The target was an ApeA N-terminal domain-containing protein from Pseudomonadota.

Target sequence: MDDLNDFYRNITFFKEYDGNSFIGRWLDYSEWNDFEYFKLEKSLLNIARMYSEKGELEQDILIGVMRIIELMMVSNWGRFEINDLDIYARYERFKYVLARLFFKEDIFLDEFDCQPKIKK

Starting antibody Fv, numbered sequentially along each chain: VH: QITLKESGPTLVKPTQTLTLTCTFSGFSPSIRIMFDSWIRQPPGKALEWLASIYRNDKKYNNPSLKSRLTVTKDTSKNQVVLTMTNMDPVDTATYYCARDVIDLEKLEPYMIWGQGTLVTVSS VL: DIQMTQSPSSLSTSVGDRVTITCRASQDIYNFLAWYQQKPGKAPKLLIYAASTLLSGVASRFSGSGSGTDFTFTISSLQPEDVATYFCQQDFTNYDTFGQGTKLEIK

A model of the two together, with the target as the first chain:
């Protein structure tokens, strides 16, 4: 299913890694691409649902999530070229999703004041 | 491992244009290059960022010097070039190039600096 | 334009003393602040990124704290090799700004 493909495209040490993914564009261009972020976020929410339903996940998914978290910890998210966007609010939303992936609870995003914007 | 070396004139007359070249050498498979920068330091004074260039050729110039600065890159020669017009004695400084990277194996960011080159502007 | 104000401009103290240097940003830069060490005649060396994260290989006597606009750099016990100029840098924007620097000497 393509939903997990957008997760795998974002993991630097997987063969699926894509330089045009959300993580790829950040690393190569210092760009927060809202379109690619939304695709990644959707895949992360699918991973959370799969874990809630099955109680287990493949090792690759766990390793990949840890990689994303590690890159967030060492990265300068402020340098993103985002037109009129609250970069920190987007960063906080991303952290919130990652922190709740494995709680087996619904993840509610409607409390965040910002939404990813599709960049033309 | 990656190393950087600045090259160009060390003495420039007022009003002349300065051209400095940063040459990158070496390779490290775990390193992801983020962007390259030029930074200067007048003798005994603070560092001043001049310009940065990203892998997609996006460029950012210090606003106080904006019209004087041009940064370009030549990937075939593994070089980044700074051009600064209308030099003045107050521009006398050590000029550094630097490469911002993330080590994907150690999971940490850092900068790789050149040795610096002193450029003196005097008549 | 983000301005970085660093204090003190110079500091003279004894080996073993605790050293504290502060940096203030003119606007909220969250934790996007780095600390550098520069010895005479040398290029700067990164010590701390993200306000408080020590780069691997940097001595544990160095530390950083703060977020938002107020940041602190600390050397817990000054060593002779720590004589240098220290400065902060905001990297929240693509327009880098450095603090003025603090020259540290041993009396």

All structures and binding effects were computed, and none was tested by experiment.

The first mutant carried heavy p.Leu107Gln in CDR-H3, where the leucine had rested against target Glu70. Set against the starting design, its predicted binding was far inferior, and the swap was dropped. The mutant could not be placed reliably on the target, so its contacts were unknown. A polar amide may have been a poor substitute for the leucine's nonpolar surface.

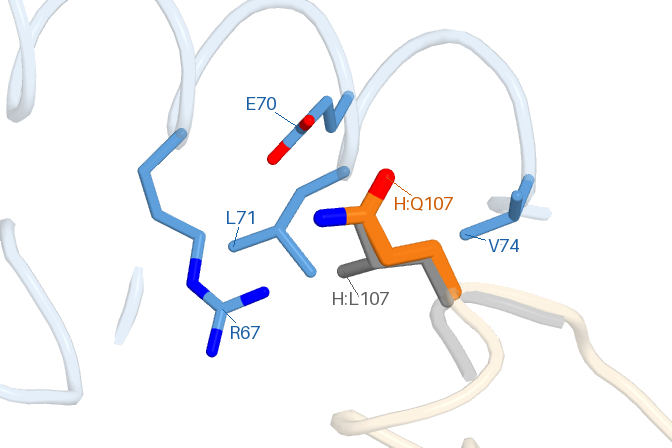
Heavy p.Leu107Gln is laid onto the earlier pose, with the old side chain gray, the new one orange, and target Arg67, Glu70, Leu71 and Val74 blue. Here and below, any dashes link polar atoms that lie close in one sampled model; the discussion ignores those that don't recur across predictions.

In CDR-H1, heavy p.Met34Pro replaced a methionine that lay against target Trp26 and Leu27. With this swap, the modeled complex seemed more tightly bound, and it became the best design so far. The proline only grazed target residues Leu27 through Ser30, but heavy Arg32 and Leu104 gained packing against target Leu27, as did heavy Arg55 against target Tyr29. A compact, rigid residue probably let these other side chains settle closer.

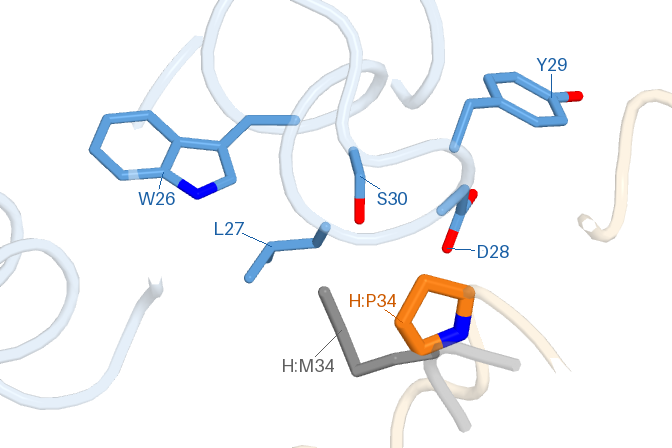
Heavy p.Met34Pro is shown beside target residues Trp26 through Ser30.

The next mutant combined heavy p.Pro109Asn in CDR-H3 with light p.Asp91Glu in CDR-L3. The proline had touched target Val74, and the aspartate had hydrogen-bonded to target Asn76 through both backbone and side chain. The mutant was predicted to bind better than the best design so far, and both swaps were kept. Heavy Asn109 only brushed target Val74 and Asn76, and light Glu91 made similarly faint contact with target Asn76 and Arg79. These contacts did not explain the gain, and neither swap could be credited alone.

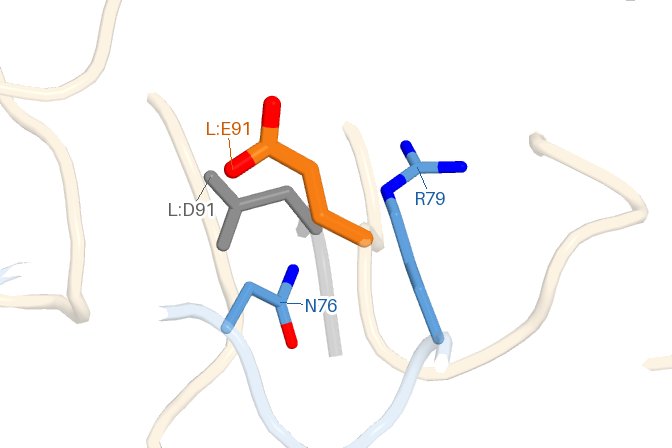
Light p.Asp91Glu is shown with target Asn76 and Arg79.

Heavy p.Leu107Gln was then paired with its CDR-H3 neighbor, heavy p.Glu108Asp. The leucine had packed against target Glu70, while the glutamate had scarcely reached target Val74. Together the swaps sharply reduced predicted binding, and neither was retained. No dependable arrangement of the complex emerged. The glutamine's earlier result suggested that it could account for the loss, leaving the aspartate's effect unknown.

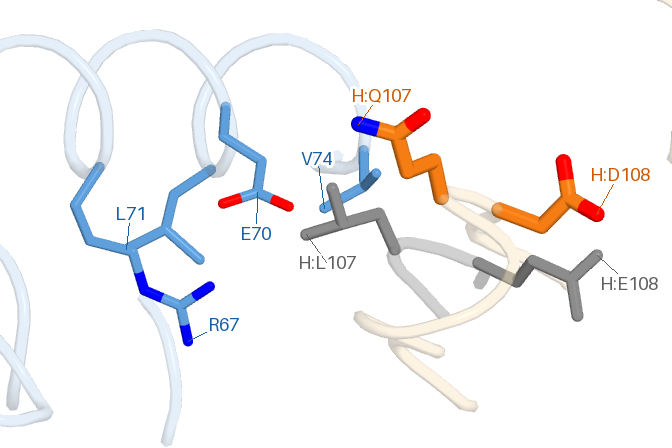
Heavy p.Leu107Gln and p.Glu108Asp appear with target Arg67, Glu70, Leu71 and Val74.

Heavy p.Leu107Lys put a positive charge in place of the same leucine beside target Glu70. In the prediction this was a large setback, and leucine stayed. The lysine still lay against that glutamate and even formed a salt bridge with it. The ion pair may not have repaid the cost of drawing a charged group out of water into a site suited to a hydrocarbon.

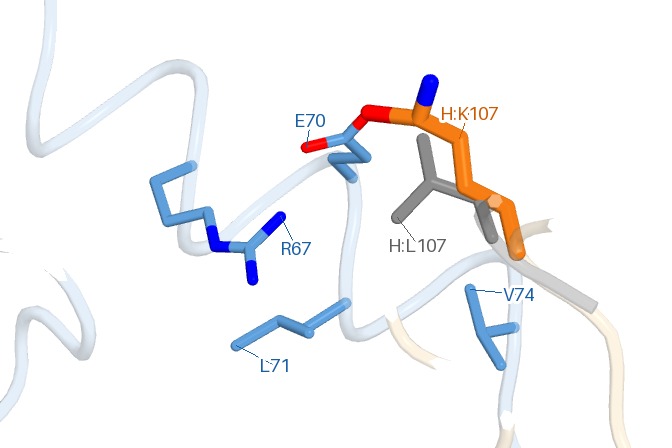
Heavy p.Leu107Lys appears with target Arg67, Glu70, Leu71 and Val74.

In CDR-H2, heavy p.Arg55Tyr removed an arginine that packed against target Asp28 and Tyr29 and formed a salt bridge with the aspartate. With this swap the complex was expected to be less stable, so it was set aside. Tyrosine preserved the packing but not the salt bridge, whose loss probably outweighed a new hydrogen bond from the light Glu91 backbone to target Arg79.

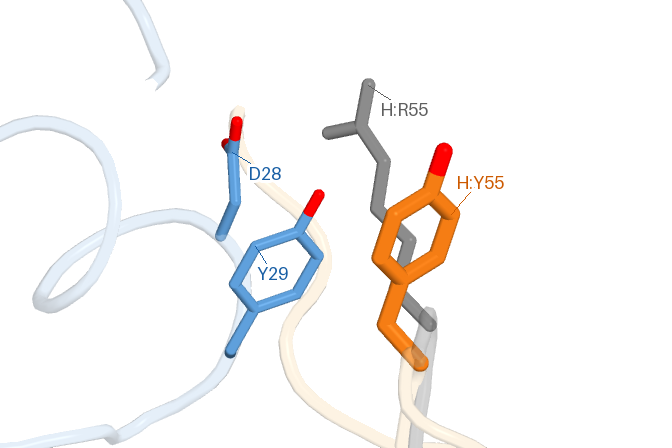
Heavy p.Arg55Tyr is shown with target Asp28 and Tyr29.

Light p.Asp96Asn neutralized a CDR-L3 aspartate that had formed a salt bridge with target Arg79. Compared with the best design so far, its computed binding was inferior, and aspartate was retained. The asparagine made no lasting contact with the target. Although heavy Asp100 now paired with target Arg79 and hydrogen bonds to target Asn76 appeared, these apparently did not replace the original charge pair.

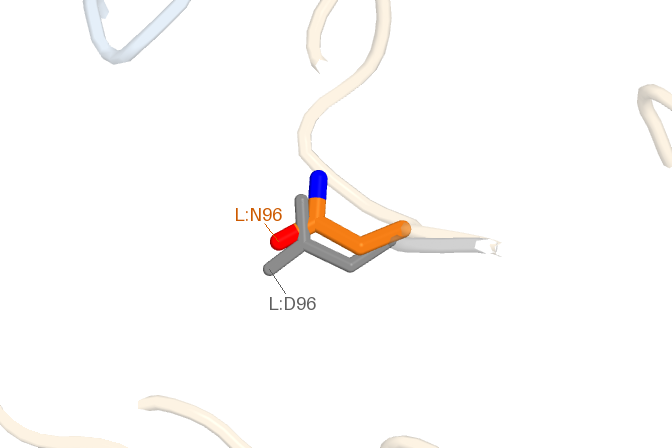
Light p.Asp96Asn is shown with the old binder laid onto the new pose and no target residue near enough to draw.

Heavy p.Asn56Phe changed a CDR-H2 asparagine that leaned on target Tyr29. The modeled complex seemed more loosely bound, and the swap was not kept. Phenylalanine met the same tyrosine and gained no other partner. The contacts left the loss unexplained.

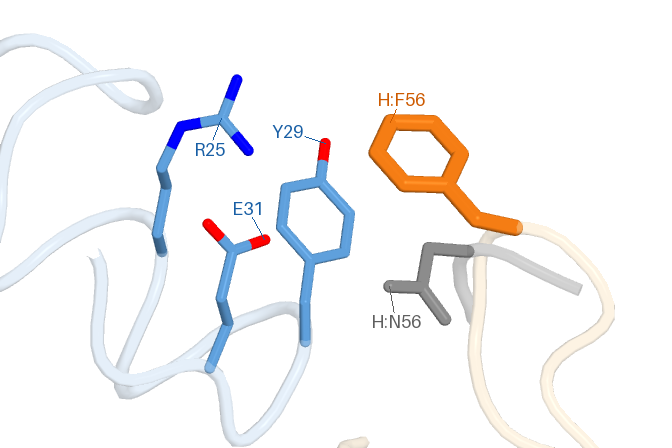
Heavy p.Asn56Phe appears with target Arg25, Tyr29 and Glu31.

In CDR-H3, heavy p.Leu104Ile replaced a leucine that touched target Leu27 and hydrogen-bonded through its backbone to target Arg67. This mutant was predicted to bind better and became the best design so far. Isoleucine kept both contacts and also reached target Thr12 and Leu71, although light Tyr30 lost its packing against target Tyr88. Moving the branch point nearer the backbone probably gave a closer fit to this largely nonpolar patch.

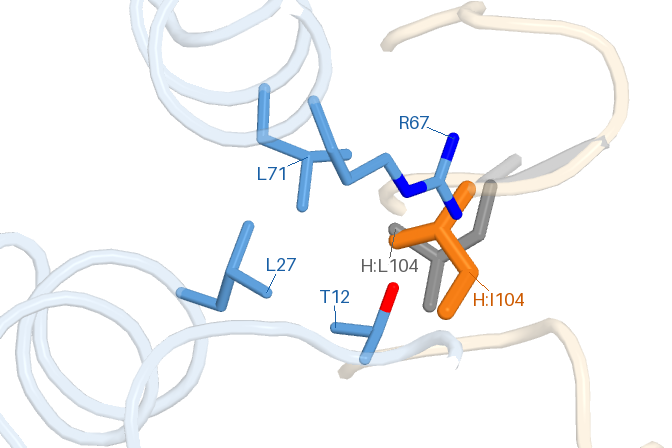
Heavy p.Leu104Ile is shown among target Thr12, Leu27, Arg67 and Leu71.

Heavy p.Leu107Tyr replaced the CDR-H3 leucine, which by now lay against both Glu70 and Val74 of the target. The swap greatly reduced computed binding and was discarded. Tyrosine hydrogen-bonded to target Arg67 and Glu70 and packed against target Glu70 and Leu71, but not Val74. Elsewhere some contacts formed and others broke, including a salt bridge lost between light Glu91 and target Arg79. As with glutamine and lysine, a polar end seemed ill suited here, and the bulky ring may also have shifted the binder.

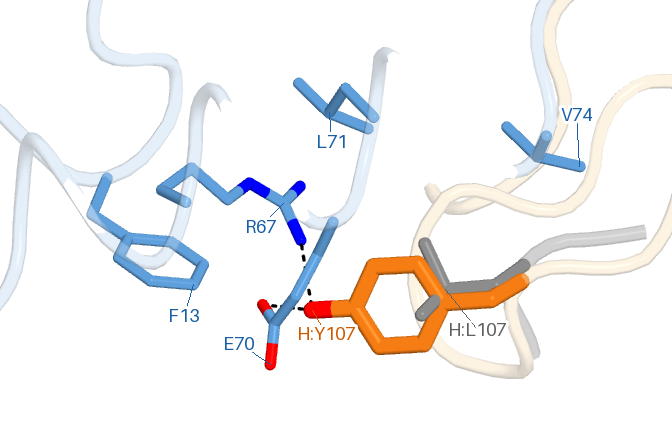
Heavy p.Leu107Tyr appears with target Phe13, Arg67, Glu70, Leu71 and Val74.

Light p.Glu91Ala shortened a CDR-L3 glutamate that, in the best design so far, had packing and a salt bridge with target Arg79 and a backbone hydrogen bond to target Asn76. The predicted result was a setback, so glutamate stayed. Alanine kept only the backbone bond. Losing the hold on the arginine was the likely cause, despite a salt bridge gained between heavy Arg32 and target Asp28.

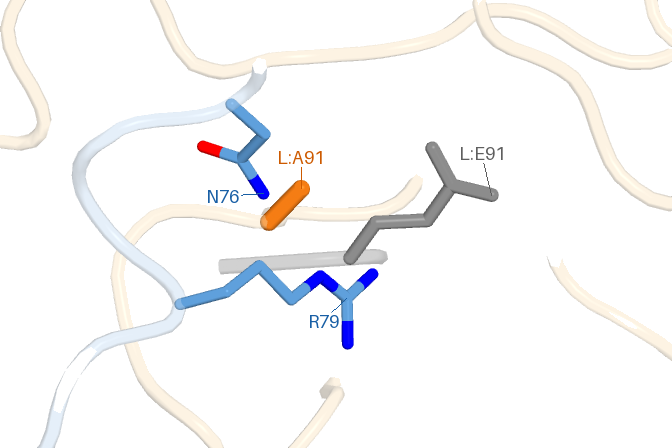
Light p.Glu91Ala is shown with target Asn76 and Arg79.

In CDR-H2, heavy p.Tyr60Lys replaced a tyrosine hydrogen-bonded to target Glu81. A binder with this swap was expected to form a less stable complex, and tyrosine was kept. Despite its complementary charge, lysine only skimmed target Glu81 and the adjacent Phe80. Among several shifts elsewhere, light Glu91 and Thr93 lost their backbone hydrogen bonds to the target. The rigid ring probably positioned a hydrogen-bond donor better than the flexible lysine could.

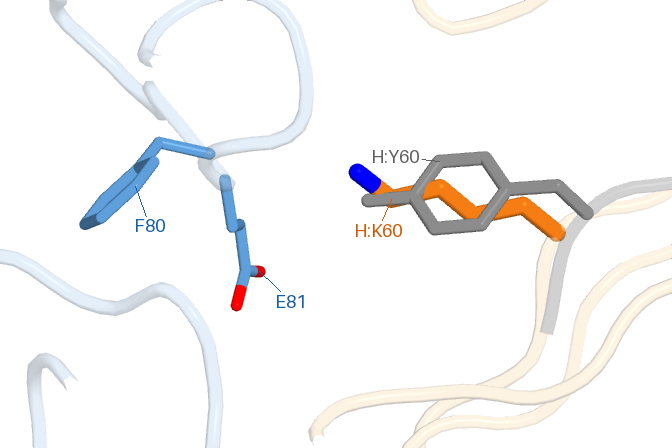
Heavy p.Tyr60Lys appears beside target Phe80 and Glu81.

Heavy p.Pro34Lys exchanged the CDR-H1 proline that lightly touched target residues Leu27 through Ser30. Against the best design so far, its predicted binding was far inferior, and proline remained. Lysine hydrogen-bonded to target Ser30, but despite other gains, heavy Arg32 and Ile104 both lost their packing against target Leu27. As with methionine, a long side chain here seemed to keep other binder residues from that leucine.

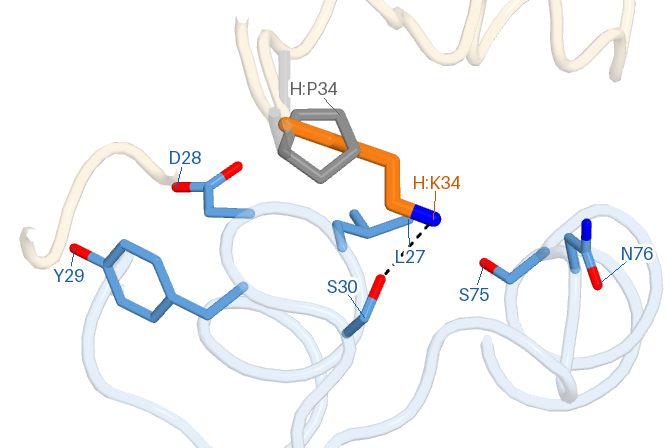
Heavy p.Pro34Lys is shown with target Leu27 through Ser30, Ser75 and Asn76.

Also in CDR-H1, heavy p.Phe35Gln removed a ring that lay against target Arg79. The modeled complex seemed less tightly bound, and the swap was dropped. Glutamine hardly reached the arginine, and heavy Tyr54 lost contact with target Tyr29. The aromatic face had probably given the arginine a broad packing surface, perhaps with cation–π attraction.

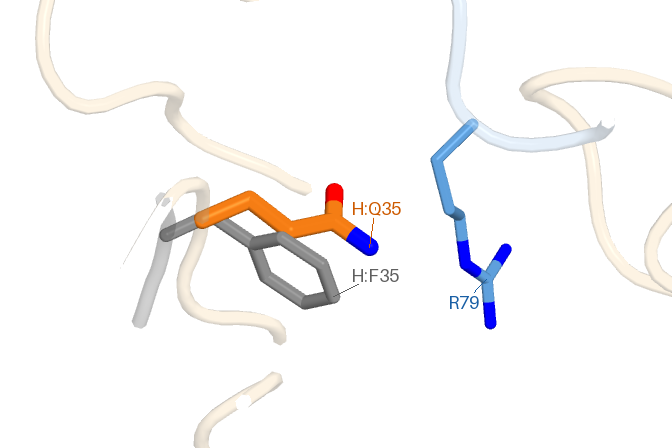
Heavy p.Phe35Gln is shown beside target Arg79.

The best design overall carried heavy p.Met34Pro, p.Leu104Ile and p.Pro109Asn with light p.Asp91Glu. It was predicted to bind far better than the start, and its interface was modeled with confidence.

Final sequence: VH: QITLKESGPTLVKPTQTLTLTCTFSGFSPSIRIPFDSWIRQPPGKALEWLASIYRNDKKYNNPSLKSRLTVTKDTSKNQVVLTMTNMDPVDTATYYCARDVIDIEKLENYMIWGQGTLVTVSS VL: DIQMTQSPSSLSTSVGDRVTITCRASQDIYNFLAWYQQKPGKAPKLLIYAASTLLSGVASRFSGSGSGTDFTFTISSLQPEDVATYFCQQEFTNYDTFGQGTKLEIK

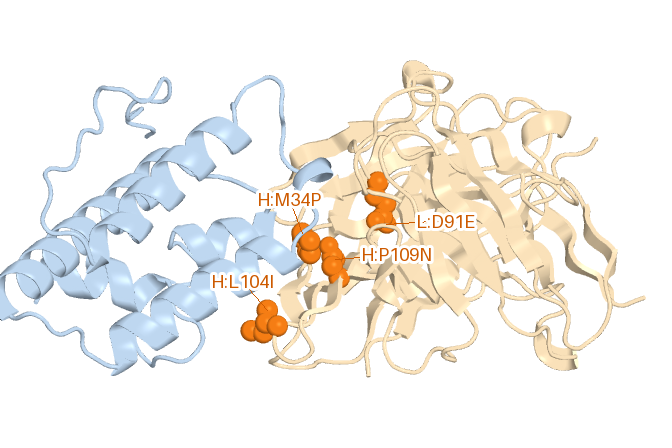
The whole final complex shows the target in pale blue, the binder in pale orange, and side chains that differ from the start as orange spheres.

For this target, the predictions favored branched, nonpolar side chains in CDR-H3: heavy Ile104 against target Thr12, Leu27 and Leu71, and heavy Leu107 against target Glu70 and Val74. Target Arg79 was best served by two acids, light Glu91 and Asp96, and the ring of heavy Phe35. The target's own acids were matched by heavy Arg55 at Asp28 and by heavy Lys58 and Tyr60 at Glu81. Compact residues were preferred at heavy Pro34 and Asn56, while heavy Asn109 was supported only as part of a pair of swaps. The predictions weighed most strongly against polar or charged replacements for heavy Leu107 and against lysine at heavy position 34, even when these added a hydrogen bond or salt bridge.